Client: The target is a 4Fe-4S ferredoxin-type domain-containing protein from Actinomycetota.

Target sequence: MAKKKIVLHFPEESIDKPITYHLVKDYGLIPNILRAKIDENEGTLVMDLEGPKEKIDEAIEFLKEQHVTVQEAIKDIVVDRDICVDCGSCVGVCRPGALSINVDDWTLVFDQEACIFCRLCIDTCPVRAIKLMF

Starting minibinder: GNRKAYLRRRAKEIIENELKIFARENGLPPSYVIRRFKIDIKELERQLERQVDKILRRHPRLNLELIIEIIIFRIRLYLRIRRRA

Here is the predicted structure of the unmutated complex.
Amino acid sequence: MAKKKIVLHFPEESIDKPITYHLVKDYGLIPNILRAKIDENEGTLVMDLEGPKEKIDEAIEFLKEQHVTVQEAIKDIVVDRDICVDCGSCVGVCRPGALSINVDDWTLVFDQEACIFCRLCIDTCPVRAIKLMF
Amino acid sequence: GNRKAYLRRRAKEIIENELKIFARENGLPPSYVIRRFKIDIKELERQLERQVDKILRRHPRLNLELIIEIIIFRIRLYLRIRRRA
């Protein structure tokens, strides 16, 4: 029995597919949805999959066949405080509000529990202070 | 040229310009925007001076144009926070 954290990115054509049903019914897995962000045009789910490792691997191939982008090796998003200059550029792209500014001292705050791993903040940082870490 | 003095002068110019844009977006005269959203110009200038000092210390070779973009983003974030308060 294994437990694997994955992030699923759904394009518009995949939003209506009953993928959670298939994960349970066809692969015998226990999906636990940790976070979800779904708009009209796309969706993101962060979930744990629990079950036999072989079935997890098969289910991931099924998801890819359904045009779902799967992030299997989730690295932590980390702000390097020695590089960061607290400009707030990343706050503007962080839809779930995981990145914000402390208004008392104007320092960047990162709430990892609110993060949906969209990675938009990495590309927008003008000093490349935001990194993927194990 | 003194990059710090230049950036401090530019930051004051940018604050003025961004306040005009912000006022236009809210349908208000610039003088009313400061009062309406309780904008503390002197504190914002001090924050930007500290920001410029931090940038130049940590990234001494960073392109001036990119530093200006950072200043603009910081001012716009401040104004967005004040609008929501």
């Amino acid at each position: 029995m294994a437990k694997k954290k994955i992030v699923l990115h759904f394009p518009e054509e995949s939003i209506d597919k009953p993928i959670t049903y298939h994960l349970v019914k066809d692969y015998g897995l226990i999906p636990n949805i940790l976070r979800a962000k779904i708009d009209e045009n796309e969706g993101t789910l962060v979930m744990d999959l629990e079950g036999p490792k072989e079935k997890i691997d098969e289910a991931i191939e099924f998801l890819k066949e359904q045009h779902v982008t799967v992030q299997e090796a989730i690295k932590d998003i980390v702000v390097d405080r020695d590089i960061c200059v607290d400009c707030g550029s990343c706050v503007g792209v962080c839809r779930p509000g995981a990145l914000s500014i402390n208004v008392d001292d104007w320092t960047l705050v990162f709430d990892q529990e609110a993060c949906i791993f969209c990675r938009l903040c990495i590309d927008t940082c003008p000093v490349r202070a935001i990194k993927l870490m194990f | 040229g003194n990059r710090k003095a230049y950036l401090r002068r530019r930051a004051k110019e940018i604050i003025e310009n961004e306040l005009k844009i912000f006022a236009r977006e809210n349908g208000l005269p610039p003088s009313y925007v400061i009062r309406r959203f309780k904008i503390d110009i002197k504190e914002l200038e001090r924050q930007l001076e500290r920001q410029v000092d931090k940038i130049l210390r940590r990234h001494p070779r960073l392109n001036l144009e990119l530093i200006i973009e950072i200043i603009i983003f910081r001012i716009r974030l401040y104004l967005r926070i004040r609008r929501r308060a």

Consultant: Every structure here, and every gain, loss or lack of change, is computed rather than measured.

Client: What happens when the binder's Arg58 goes to Lys and Ile70 to Leu?

Consultant: The modelled interaction gets stronger, and this becomes the current lead. On helix 3, Lys58 keeps arginine's hydrogen bonds to the backbone of target Arg81 and Cys84. On helix 4, Leu70 adds target Val85 to isoleucine's contacts with Cys87 and Pro126. Binder Phe73 also gains target Cys87, and binder Arg74 bonds to the target's Asp86 backbone. Neither swap can be credited alone.

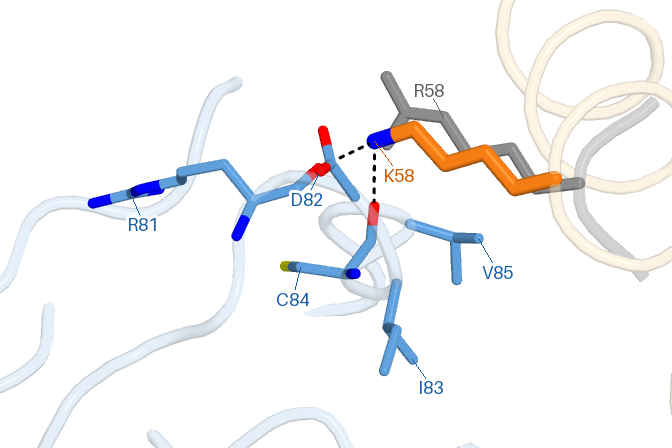
Arg58 to Lys near target Arg81, Asp82 and Cys84, with the old side chain gray, the new one orange and target residues blue. Only one of the repeated predictions is pictured each time, with dashes for its possible hydrogen bonds; the text counts only contacts that most of the models share.

Client: What about Ile55 to Trp with His59 to Trp?

Consultant: The pair is predicted to be severely damaging, leaving no reliable binding arrangement. Ile55, on helix 3, rested against target Val85, while His59, in the following loop, bonded to the target's Ile83 backbone. Two bulky rings may not fit there.

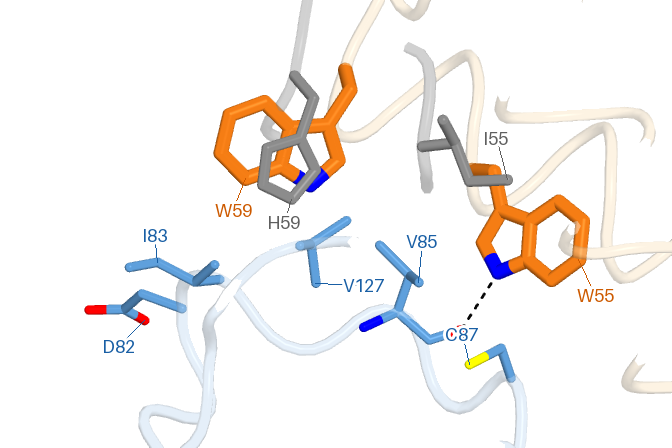
Ile55 to Trp and His59 to Trp beside target Ile83, Val85 and Val127.

Client: And Ile55 to Gln with Leu62 to Met?

Consultant: This is computed to be highly unfavorable, and the binder cannot be placed with confidence. Loop residue Leu62 only grazed target Val127, so I suspect the polar glutamine, a poor partner for target Val85, though the swaps aren't separated.

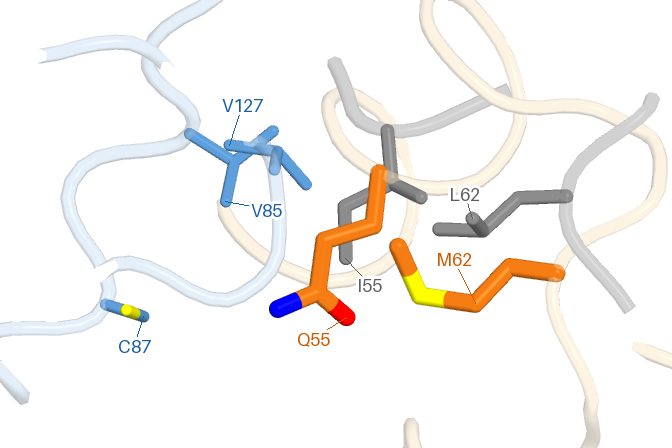
Ile55 to Gln and Leu62 to Met near target Val85 and Val127.

Client: Suppose the step is Ile55 to Leu and Phe73 to Met?

Consultant: The modelled interaction gets much weaker, with no dependable docking. Ile55 met target Val85, and Phe73, on helix 4, covered target Cys87 and Ser89. Both replacements are hydrophobic, so shape may matter as well as greasiness.

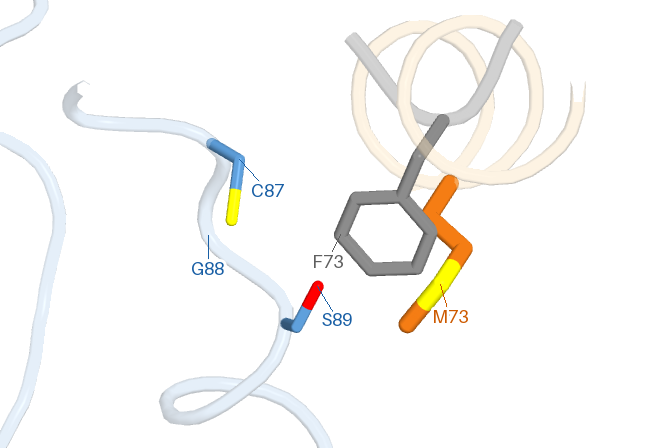
Phe73 to Met beside target Cys87, Gly88 and Ser89.

Client: How do His59 to Val and Phe73 to Val fare?

Consultant: They are predicted to be damaging. Val59 cannot make histidine's hydrogen bond to target Ile83 and only brushes Val85 and Val127. Val73 keeps target Ser89 but loses Cys87. Either loss could contribute.

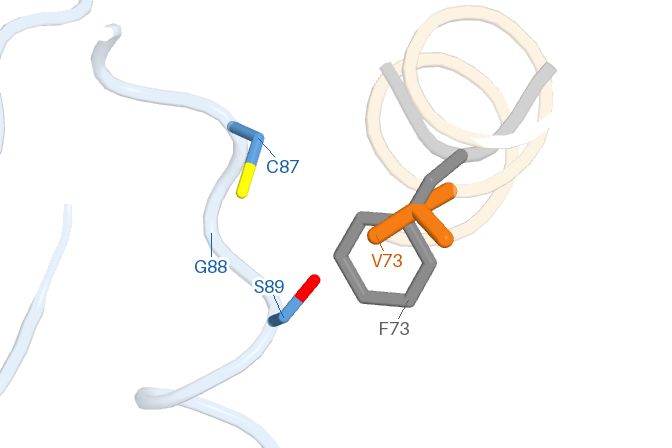
Phe73 to Val near target Cys87, Gly88 and Ser89.

Client: What of Leu62 to Trp with Arg74 to Lys?

Consultant: The computed result is strongly unfavorable, and no credible complex forms. Arg74, on helix 4, had bonded to the target's Asp86 backbone and lain against its Trp106. Lysine keeps the charge, whereas tryptophan adds considerable bulk to the loop near target Val127 and might crowd it.

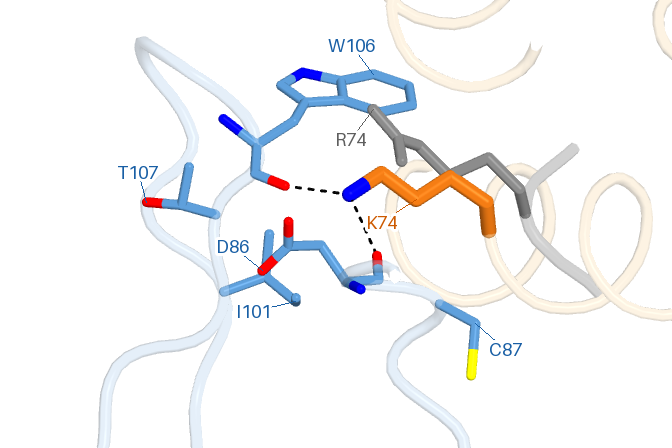
Arg74 to Lys near target Asp86 and Trp106.

Client: And Gln51 to His with Tyr78 to Phe?

Consultant: These are predicted to be tolerated, with no clear gain, so the current lead stays. On helix 3, His51 bonds to the target's Val85 backbone and presses on Val85 and Cys87, which glutamine only skimmed, but binder Phe73 loses Cys87. On helix 4, Phe78 meets target Trp106 as tyrosine did, suggesting the hydroxyl is dispensable.

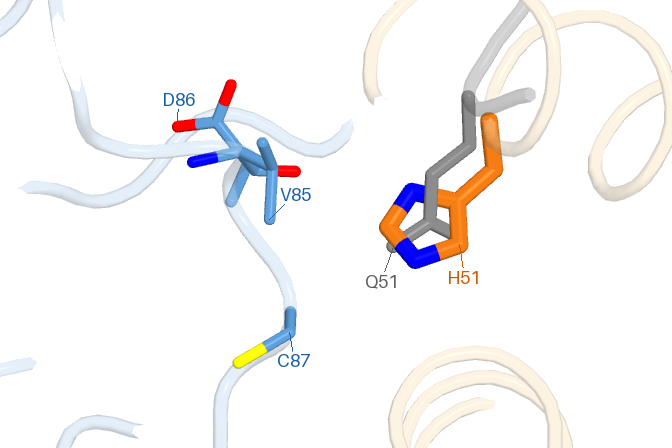
Gln51 to His beside target Val85, Asp86 and Cys87.

Client: What does His59 to Ile do alongside Leu70 to Phe?

Consultant: It makes the modelled interaction far weaker, leaving the binder's position uncertain. Isoleucine cannot supply histidine's bond to target Ile83, and phenylalanine may be too large for leucine's place against target Val85, Cys87 and Pro126.

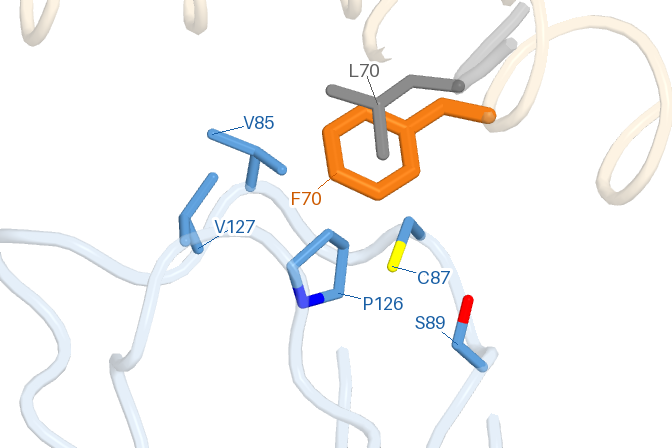
Leu70 to Phe among target Val85, Cys87, Pro126 and Val127.

Client: What about Phe73 to Trp alone?

Consultant: That swap is computed to be unfavorable. Tryptophan still touches target Ser89 but gives up Cys87. The larger ring probably cannot settle as closely against this loop.

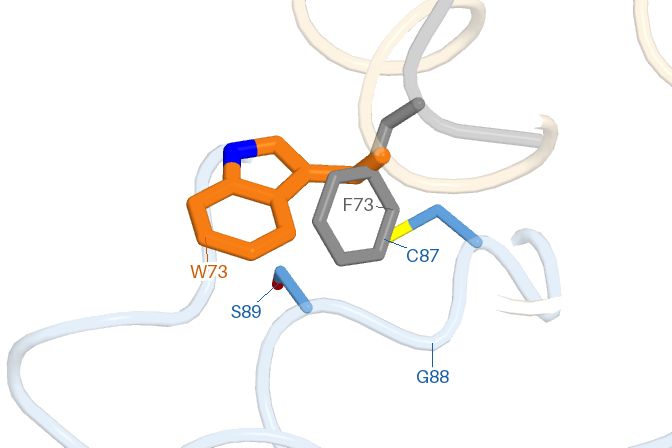
Phe73 to Trp beside target Cys87, Gly88 and Ser89.

Client: And Gln47 to Ser with Arg74 to Lys?

Consultant: The modelled interaction weakens. Ser47, on helix 3, still touches target Trp106, while Lys74 keeps arginine's contacts and adds a hydrogen bond to the Trp106 backbone, so the contacts don't explain the decline. The complex does survive with Lys74, which points toward Trp62 in the earlier collapse.

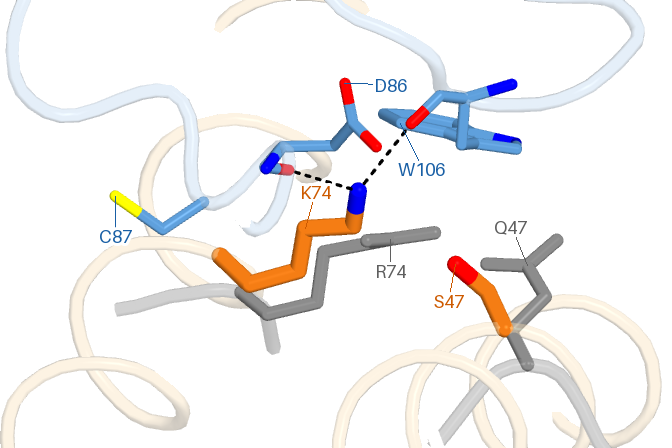
Gln47 to Ser and Arg74 to Lys near target Asp86 and Trp106.

Client: How about Gln47 to Tyr with Phe73 to Asn?

Consultant: The prediction is that they are damaging. Tyr47 retains glutamine's contact with target Trp106, but the small, polar Asn73 leaves target Cys87 and scarcely reaches Ser89. That lost packing is a plausible cause.

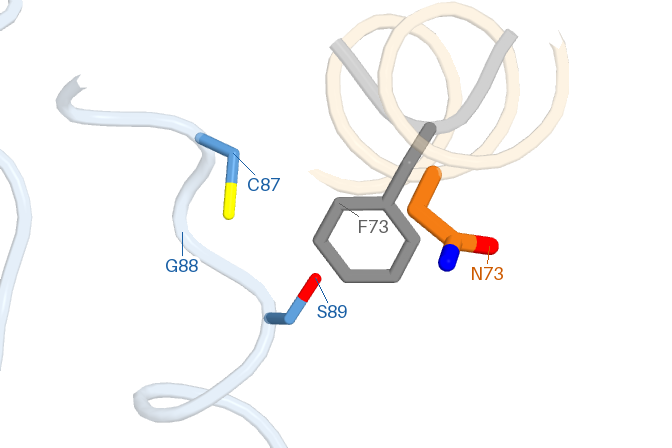
Phe73 to Asn near target Cys87, Gly88 and Ser89.

Client: Suppose His59 goes to Leu and the binder's Ile81 to Trp?

Consultant: That is computed to be very unfavorable, with no trustworthy placement. Ile81, on helix 4, nestled against target Val103 and Trp106, where a big ring may not fit. Leucine also forfeits the bond to target Ile83. Every His59 replacement so far has accompanied a predicted decline, though always with a second swap.

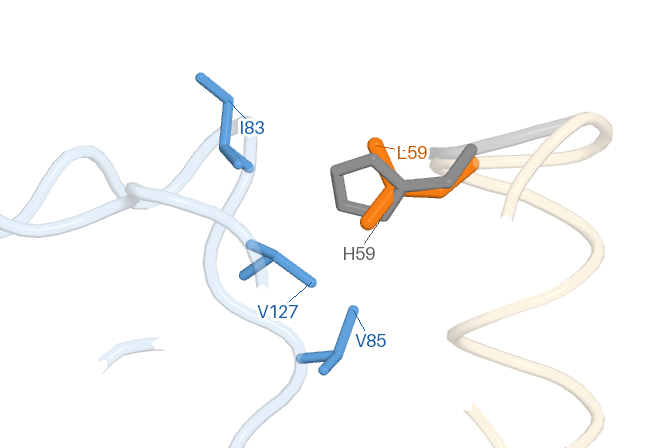
His59 to Leu beside target Ile83, Val85 and Val127.

Client: What happens with Leu77 to Phe?

Consultant: The modelled interaction gets weaker. This helix 4 position keeps target Ile101 and Trp106 and even adds Val91, so lost contacts aren't the explanation. Perhaps the ring keeps the helix from seating comfortably.

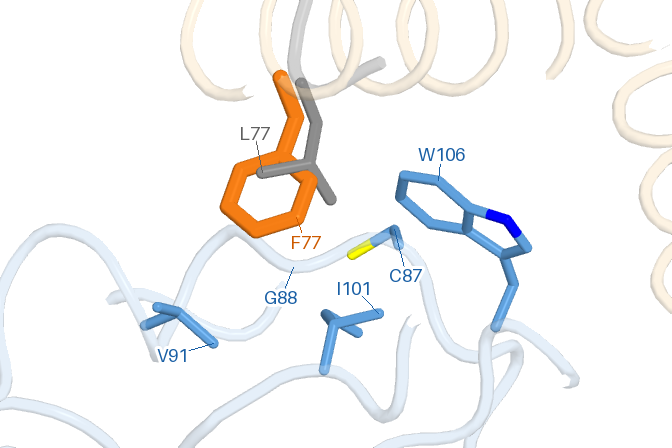
Leu77 to Phe near target Val91, Ile101 and Trp106.

Client: And Phe73 to Ile?

Consultant: It is predicted to be advantageous and joins the current lead. Isoleucine holds both target Cys87 and Ser89, as phenylalanine did, although binder Arg74 loses its bond to target Asp86. Valine, tryptophan and asparagine all dropped Cys87, so I infer that a medium-sized, branched hydrophobic side chain fits this spot well.

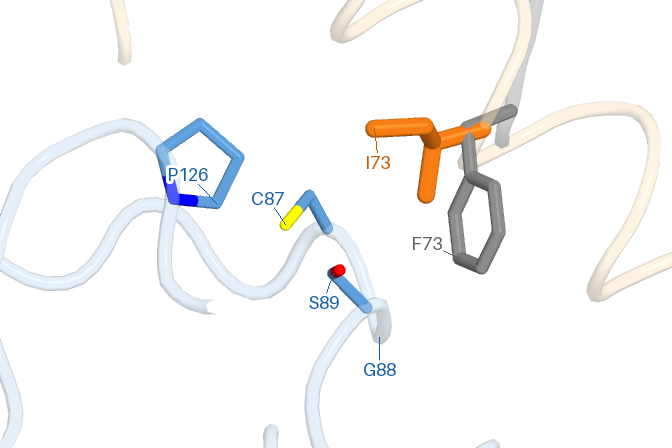
Phe73 to Ile beside target Cys87, Ser89 and Pro126.

Client: What about Leu77 to Val with the binder's Arg83 to Ala?

Consultant: This step is computed to be favorable, and both swaps carry forward. Val77 trades target Ile101 and Trp106 for Gly88, while binder Ile81 picks up Ile101. A shorter side chain may let helix 4 sit closer, consistent with the phenylalanine result. Binder position 83, on the same helix, has no lasting target contact either way, but could contribute indirectly.

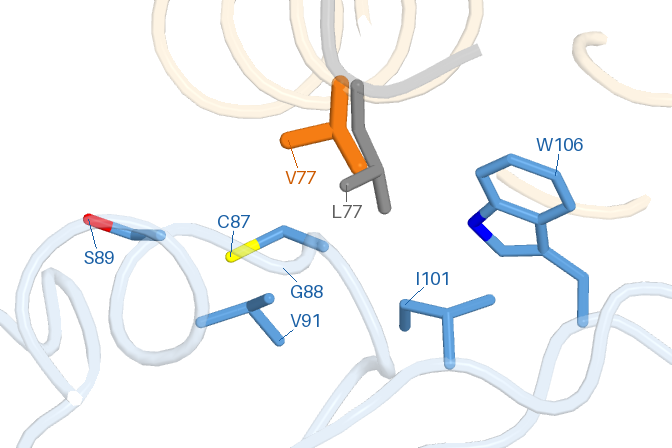
Leu77 to Val near target Gly88, Ile101 and Trp106.

Client: How do Leu62 to Asp and Leu70 to Ile turn out?

Consultant: The modelled interaction is essentially unchanged, and neither is kept. Asp62 loses leucine's faint touch on target Val127. Ile70 retains only target Pro126, giving up Val85, Cys87 and Val127, while binder Ile73 gains Pro126. That may compensate, and it cautions against crediting Leu70 alone for the first gain.

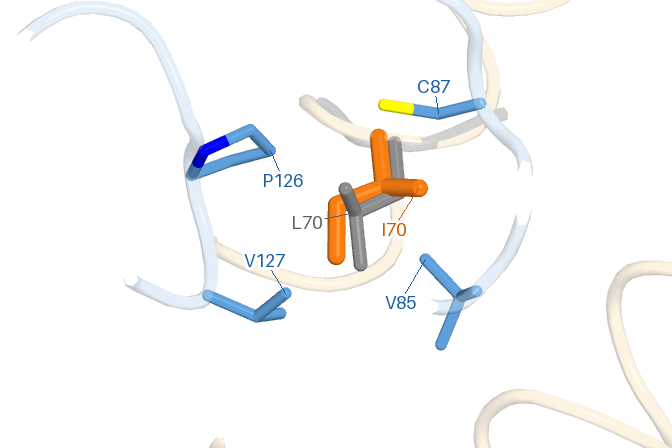
Leu70 to Ile among target Val85, Cys87, Pro126 and Val127.

Client: And Val33 to Ala?

Consultant: It is predicted to be tolerated, without benefit, so Val33 stays. The position lies on helix 2, and neither side chain makes steady contact with the target, which probably explains the indifference.

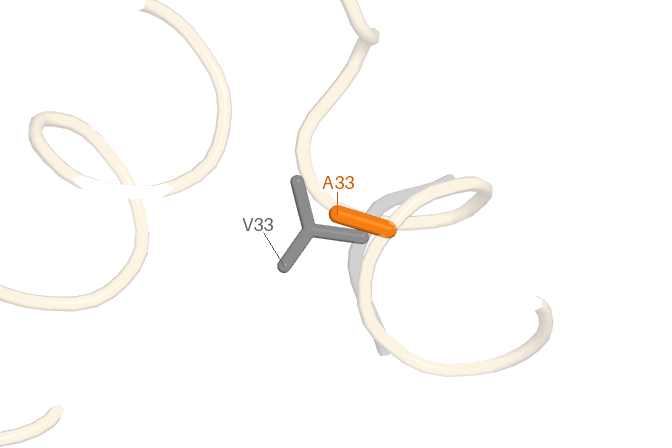
Val33 to Ala, with no target residue close enough to be drawn.

Client: What about Gln51 to Met?

Consultant: The computed effect is about neutral, and the current lead stands. Methionine exchanges glutamine's hydrogen bond to the target's Val85 backbone for packing against Cys87, while binder Ile81 loses target Val103. This position seems to accept either polar or nonpolar contact.

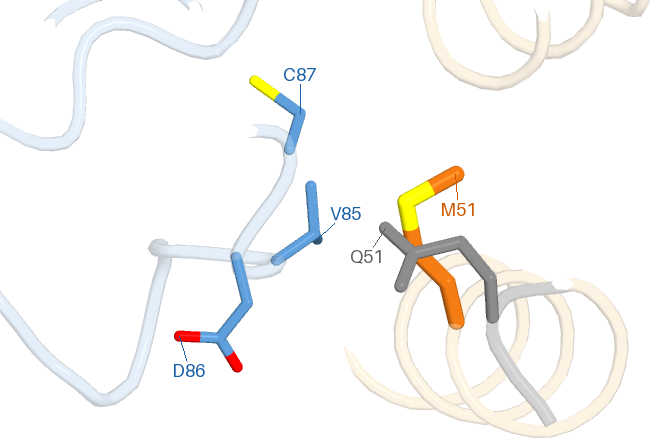
Gln51 to Met beside target Val85, Asp86 and Cys87.

Client: Which design comes out best overall?

Consultant: The one carrying Arg58 to Lys, Ile70 to Leu, Phe73 to Ile, Leu77 to Val and Arg83 to Ala. Its modelled interaction is much stronger than the starting design's, and its interface is predicted with confidence.

Final sequence: GNRKAYLRRRAKEIIENELKIFARENGLPPSYVIRRFKIDIKELERQLERQVDKILRKHPRLNLELIIELIIIRIRVYLRIRARA

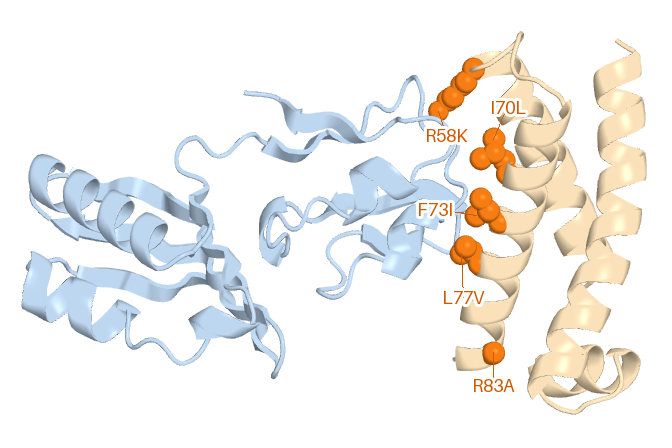
The final complex, with the target pale blue, the binder pale orange and side chains that differ from the start as orange spheres.

Client: So what does this target want from a binder?

Consultant: The predictions favor polar partners for its exposed loop backbone. Binder Lys58 bonds to target Arg81 and Cys84, His59 to target Ile83, and Gln51, which is more replaceable, to target Val85. Binder Lys54 offers a positive charge to target Asp86, though it was never varied, and Ile55 gives target Val85 a branched hydrophobic neighbor.

Along helix 4, they favor compact hydrophobic side chains: Leu70 against target Val85, Cys87, Pro126 and Val127, Ile73 against Cys87 and Ser89, and Val77 over Gly88. Binder Arg74, Tyr78 and Ile81 surround target Trp106, with Ile81 also reaching Ile101 and Val103.

The clearest things to avoid are tryptophan at binder position 73 and phenylalanine at 77, each unfavorable alone. Less certainly, because those swaps came in pairs, the predictions argue against replacing Ile55 or His59, putting a small or polar residue at 73, or adding bulky rings at 62, 70 or 81.